Designing a small helical binder for YtkD

The surface in question on YtkD, a putative 8-oxo-dGTP diphosphatase, consists of strands, their adjoining loops and a little helix. The binder is a 65-residue miniprotein with three helices.

Target sequence: MIQVAFYDTAEDSVFDFAVIIAKKDGKWLLCRHKERTTWEFPGGHREKGERIEDAARRELFEETGAKDYTLQPICAYSCMKQGGDASFGMLYYADVKELGALPAFEIRETRLFDEFPDRKDFWTYSDIQPFLLRKVRELDIK

Starting binder: MSILEEFKADVRLFVEEGASEETIRNLLKMFKVYFKHRGYSEEEIQRYIQLLFEEYERVMREVSQ

In silico complex, binder last:
Amino acid sequence: MIQVAFYDTAEDSVFDFAVIIAKKDGKWLLCRHKERTTWEFPGGHREKGERIEDAARRELFEETGAKDYTLQPICAYSCMKQGGDASFGMLYYADVKELGALPAFEIRETRLFDEFPDRKDFWTYSDIQPFLLRKVRELDIK
Amino acid sequence: MSILEEFKADVRLFVEEGASEETIRNLLKMFKVYFKHRGYSEEEIQRYIQLLFEEYERVMREVSQ
Repeated sequence: MIQVAFYDTAEDSVFDFAVIIAKKDGKWLLCRHKERTTWEFPGGHREKGERIEDAARRELFEETGAKDYTLQPICAYSCMKQGGDASFGMLYYADVKELGALPAFEIRETRLFDEFPDRKDFWTYSDIQPFLLRKVRELDIK
Repeated sequence: MSILEEFKADVRLFVEEGASEETIRNLLKMFKVYFKHRGYSEEEIQRYIQLLFEEYERVMREVSQ
């Protein structure tokens, strides 16, 4: 079981990855990996020498083709697996104004959702992503 | 519960679940930023981080038995 906890923020070097809770036209923007049938918010690991915000911007572009957007840091979070190490991520919110062509990387397609089915098998990271979404919603970000 | 006690609980949870020393050091860095952003003095921050490190050491002894 994965445990998620939330914190204000941290030094850039703490973060292993970024996740972007993205919206466009009032709907949630998700992506689906070529090798999966599940959905996830854009995100991924920081590359060597990369600042976490730059990783967030790179992943948002790579995974959705977003060209014009605002990006807001929300909070830090930890993911901890029983018997495993913990890792830290930076949670962002993005209001996407314009999408370009989807870059030819790991994502098969993107989609806009008003709502999500109440099924764990909808999410690639069912123990993490719903909690991140809930955190963003609780903060009433517009 | 005080923020120090909340952070001690976090340290305990991480150690009990098997977090590496590197991960604990990163957690303490995160706590240090929290204190700094809330206006704690450098003396207070150093004292609180030391107390949290002592909690780490205490729990490490417990789990290694």

All structures and binding outcomes here come from computation, and none has been measured. Each mutant is made from the template, meaning the best design so far. Residues belong to the binder unless identified as the target's.

1. The starting design has no reliably modelled position on the target, so its contacts are unknown. Is a mutant with Phe14 to Ile, Tyr34 to Glu and His37 to Tyr worse at binding? Yes, it is predicted to be worse. It cannot be placed either, so contacts offer no explanation.

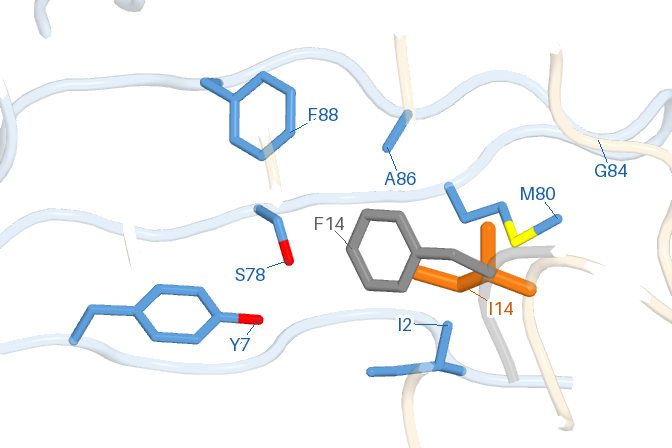
Phe14 to Ile, with the old side chain in gray, the new one in orange, and target residues including Met80, Ala86 and Phe88 in blue. These views use one predicted model apiece and draw its polar contacts as dashes; the discussion ignores those that don't recur across predictions.

2. Is binding diminished when Glu17, in the first helix of the same unplaced template, becomes Asn? No, predicted binding is greatly enhanced, and this mutant becomes the template. Asn17 rests against target Met80 and Gln82 and hydrogen bonds to the backbone of target Lys81, Gly83 and Gly84, while its own backbone also bonds to that Gly84. A short, neutral amide can donate hydrogen bonds as well as accept them, which probably suits this turn better than a carboxylate does.

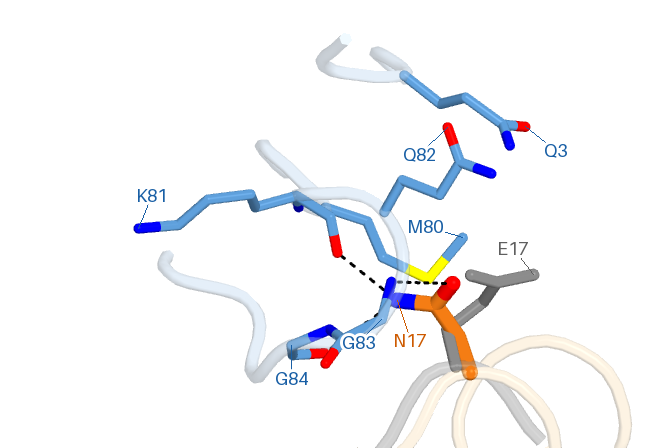
Glu17 to Asn, with target Gln3 and Met80 through Gly84.

3. Asp10, in the first helix, grazes target Tyr7. Would you judge that Asp10 to Leu makes a better or a worse binder? A worse one, by prediction. Leucine only brushes target Ala5 and Tyr7. Meanwhile Asn17 loses its backbone bond to target Gly84, Thr23 its bond to target Ala86, and Lys29 its contact with target Val14. In this template, the edit seems to shift the binder for little return.

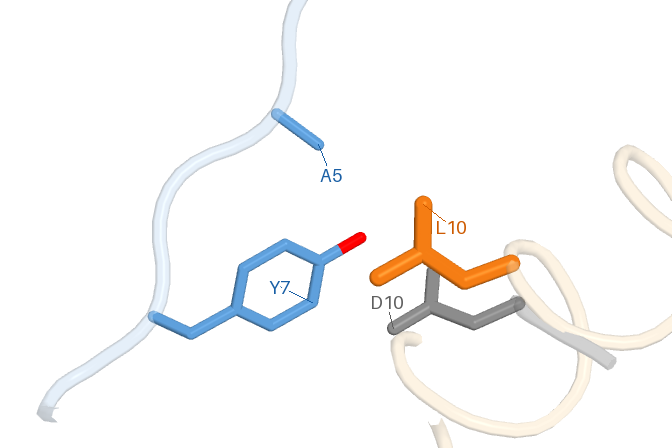
Asp10 to Leu beside target Ala5 and Tyr7.

4. Phe14 lies against target Met80, Ala86 and Phe88, and Met30 against target Tyr7, Ala10 and Phe88. Ser64, in the third helix, makes no lasting contact. Which way does binding move with Phe14 to Trp, Met30 to Leu and Ser64 to Ala? Sharply downward in the prediction, leaving no dependable placement. Reshaping two packing residues may spoil the fit, but no single edit can be blamed.

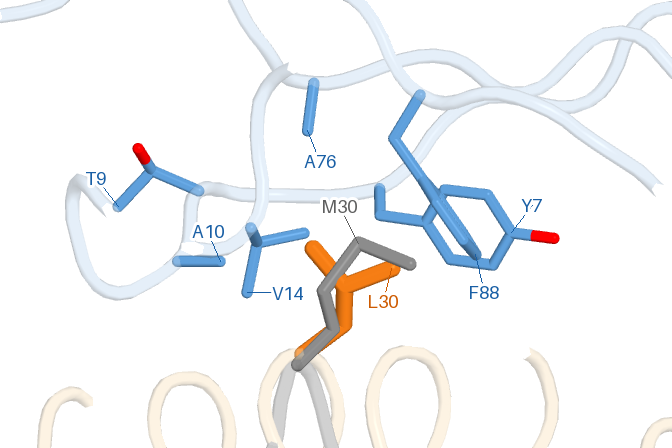
Met30 to Leu among target residues including Tyr7, Ala10 and Phe88.

5. In the second helix, Leu27 meets target Tyr7 and Phe88, and Phe31 leans on the same tyrosine that Asp10 grazes. Would binding suffer with Asp10 to Leu, Leu27 to Phe and Phe31 to Leu? Yes, predicted binding suffers badly, and no clear complex emerges. All the new side chains are hydrophobic, which suggests that greasiness alone is not enough.

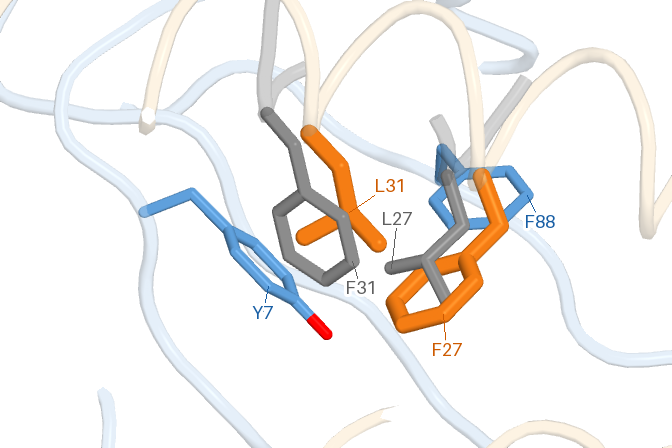
Leu27 to Phe and Phe31 to Leu, with target Tyr7 and Phe88.

6. Arg38, in the second helix, forms a salt bridge with target Asp8. Is the Arg38 to Tyr mutant worse at binding than the template? Yes, it is computed to be far worse. Tyrosine hardly reaches target Asp8, and the lost charge pairing is probably part of the cost.

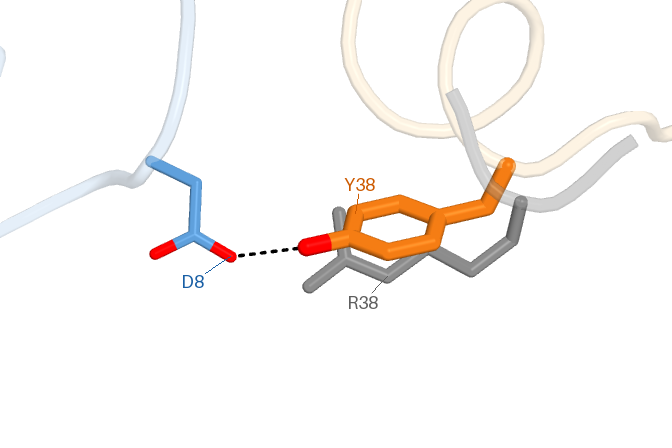
Arg38 to Tyr near target Asp8.

7. Phe14 sits in the first helix against target Met80, Ala86 and Phe88. Is binding diminished by Phe14 to Trp alone? Yes, predicted binding is greatly diminished, and the binder's position becomes uncertain. The larger ring may not fit with the surrounding side chains as they stand.

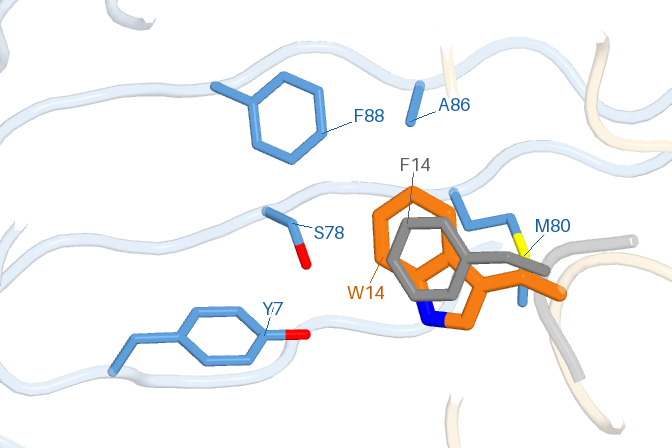
Phe14 to Trp, with target Tyr7, Ser78, Met80, Ala86 and Phe88.

8. Tyr34, in the second helix, only skims target Asp8. Would you expect a better or a worse binder from Tyr34 to Arg? A far worse one is predicted, with no settled placement. The light original contact does not explain this, but a nearby acid evidently does not guarantee a useful salt bridge.

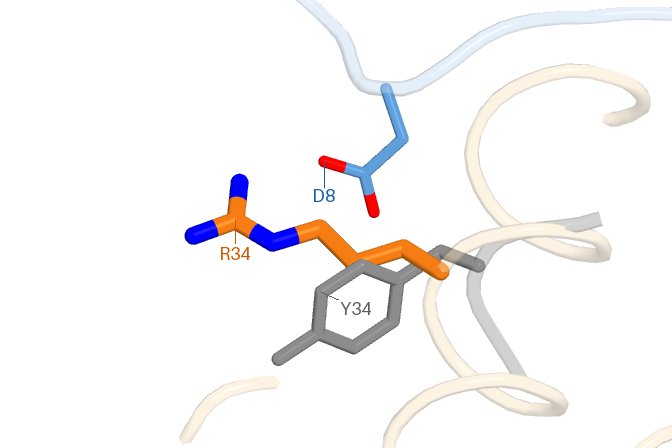
Tyr34 to Arg near target Asp8.

9. Which way does binding move if the same Tyr34, at the edge of target Asp8, becomes Leu? Steeply downward, as modelled, again without a reliable complex. A purely nonpolar side chain may be a poor partner for this polar target loop.

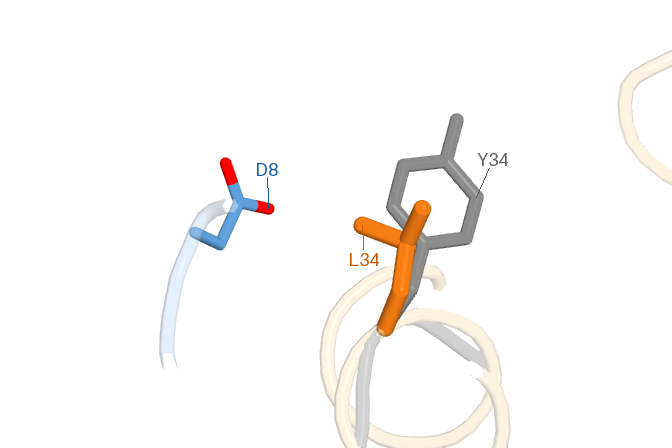
Tyr34 to Leu near target Asp8.

10. If Arg38, the salt bridge partner of target Asp8, became Leu, would binding suffer? Yes, it is expected to suffer. Leucine makes no steady contact, and although His37 gains a hydrogen bond to target Asp8, that apparently cannot replace the charge pair.

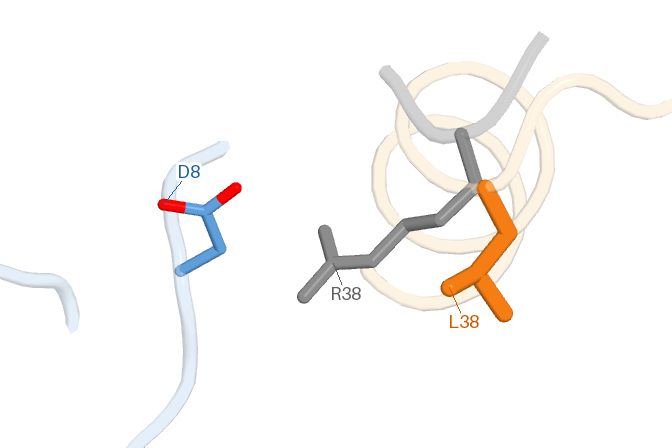
Arg38 to Leu, with target Asp8.

11. Leu27 nestles against target Tyr7 and Phe88. Is the Leu27 to Met mutant worse at binding? Yes, far worse by prediction, and it cannot be placed with confidence. Methionine is similarly hydrophobic but unbranched and more flexible, so leucine's shape may be what counts.

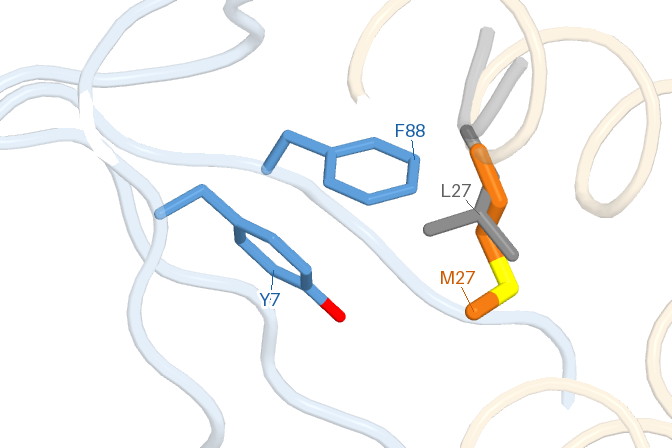
Leu27 to Met beside target Tyr7 and Phe88.

12. Thr23, in the second helix, hydrogen bonds to target Asp85 and the backbone of target Ala86, and touches target Ala86 and Phe88. Asp10 grazes target Tyr7, and Arg38 pairs with target Asp8. Is binding diminished by Asp10 to Asn, Thr23 to Val and Arg38 to Asn? Yes, the prediction is weaker. Asn10 keeps the light contact and Val23 lies against target Asp85, Ala86 and Phe88, but Asn38 holds nothing steadily. The missing hydrogen bonds and salt bridge may both contribute.

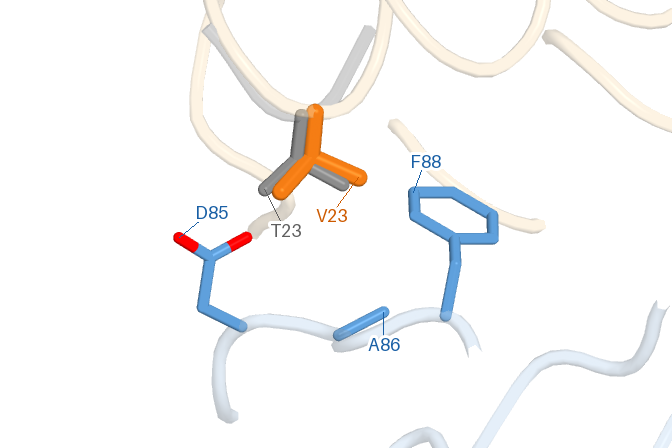
Thr23 to Val, with target Asp85, Ala86 and Phe88.

13. In the loop after the first helix, Ala19 brushes target Gly84 and Asp85, and Ser20 hydrogen bonds to that aspartate. Val33, in the second helix, covers target Thr9 and Ala10. Do you think Ala19 to Tyr, Ser20 to Asn and Val33 to Ser make a better or a worse binder? A much worse one, as computed, with no trustworthy placement. Loop crowding, disturbed hydrogen bonds and lost packing are all possible causes.

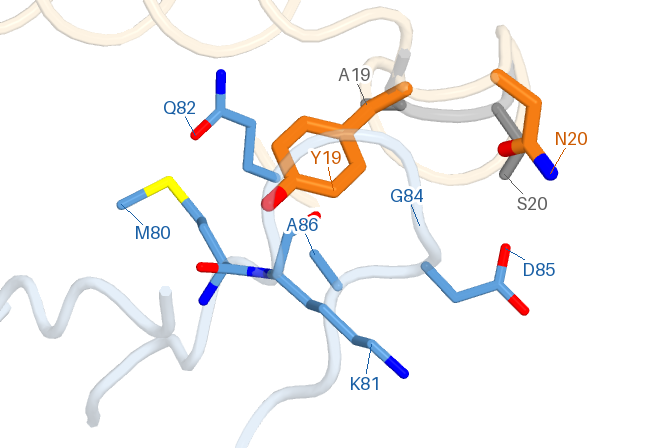
Ala19 to Tyr and Ser20 to Asn, with target residues including Gly84 and Asp85.

14. Leu13 touches target Met80, Asn17 bonds to the target turn from Lys81 to Gly84, and Ser20 bonds to target Asp85. Where does binding go with Leu13 to Met, Asn17 to Glu and Ser20 to Thr? Predicted binding falls a long way, and the complex is no longer well defined. Restoring Glu17 is the likely cause, given mutant 2, though the other edits may contribute.

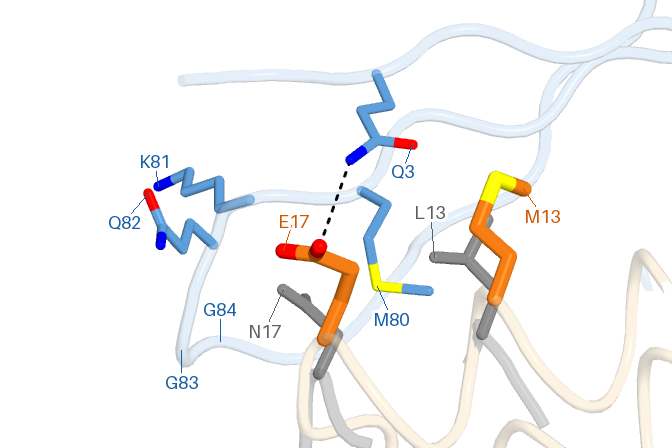
Asn17 to Glu and Leu13 to Met, with target Gln3 and Met80 through Gly84.

15. Met30, in the second helix, contacts target Tyr7, Ala10 and Phe88. Would binding suffer with Met30 to Val? No, it is predicted to improve, and this mutant becomes the template. Valine keeps target Tyr7 and Phe88 but gives up target Ala10, while Thr23 loses its contact with target Phe88. These losses do not explain the gain, though a compact side chain may let the helix seat more comfortably.

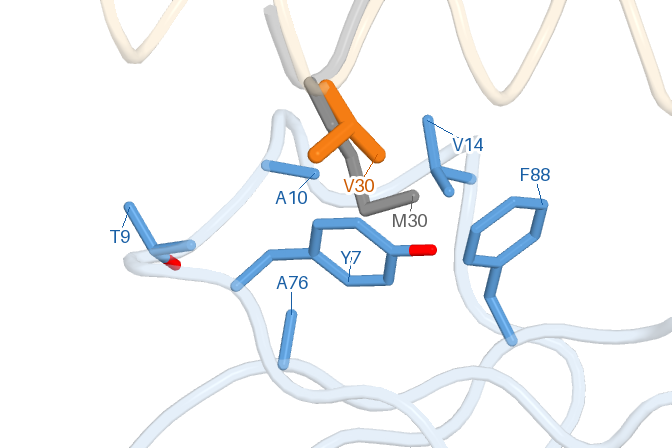
Met30 to Val among target residues including Tyr7, Val14 and Phe88.

16. Asp10 and Tyr34 lightly touch target Tyr7 and Asp8 respectively, and Phe14 rests on target Met80, Ala86 and Phe88. Is a mutant with Asp10 to Leu, Phe14 to Trp and Tyr34 to Gln worse at binding? No, it is predicted to be better, and all three edits are kept. Leu10 presses against target Ala5 and Tyr7, and Trp14 adds target Ser78 to the old ring's contacts. Gln34 meets target Tyr7 and hydrogen bonds to the backbone of target Asp8 and Thr9. Elsewhere, Leu13 moves from target Met80 to Gln3, and Val33 reaches target Glu11. Asn17 trades its side-chain bonds to target Lys81 and Gly83 for a backbone bond to the latter. Leu10 and Trp14 each lowered predicted binding alone, so their value probably depends on each other, Gln34 or Val30.

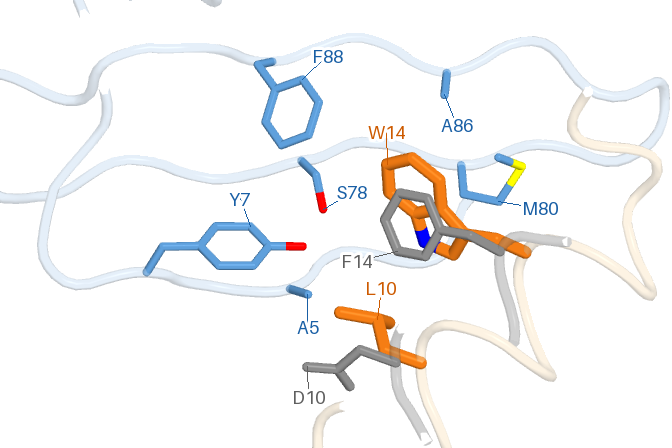
Phe14 to Trp and Asp10 to Leu, with target Ala5, Tyr7, Ser78, Met80, Ala86 and Phe88.

Mutant 16 is the best design overall, with a confidently modelled interface and far better predicted binding than the start. It carries Asp10 to Leu, Phe14 to Trp, Glu17 to Asn, Met30 to Val and Tyr34 to Gln.

Final binder: MSILEEFKALVRLWVENGASEETIRNLLKVFKVQFKHRGYSEEEIQRYIQLLFEEYERVMREVSQ

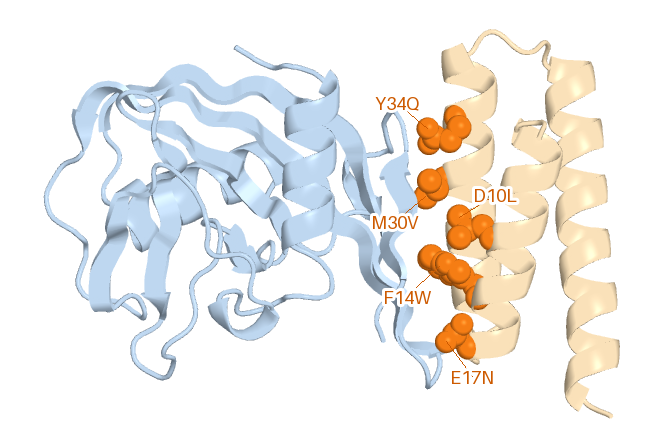
The final complex, with the target in pale blue, the binder in pale orange and side chains that differ from the start as orange spheres.

The predictions favor a closely fitted hydrophobic center. Leu10, a compact Val30 and Phe31 gather around target Tyr7, while an aromatic ring at position 14 covers target Met80, Ala86 and Phe88. At the edges they favor polar partners: Asn17 at the target turn around Gly83, Gln34 along the backbone of target Asp8 and Thr9, and a positive Arg38 opposite that aspartate. Asn17 gives the largest predicted gain from a single edit, whereas Leu10, Trp14 and Gln34 are supported only as a set alongside Val30.

The predictions disfavor Glu at binder position 17, Met at 27, Arg or Leu at 34, and the uncharged replacements tried at 38. They also disfavor introducing Leu10 or Trp14 without the accompanying edits, since a side chain's fit on this surface appears to depend on its neighbors.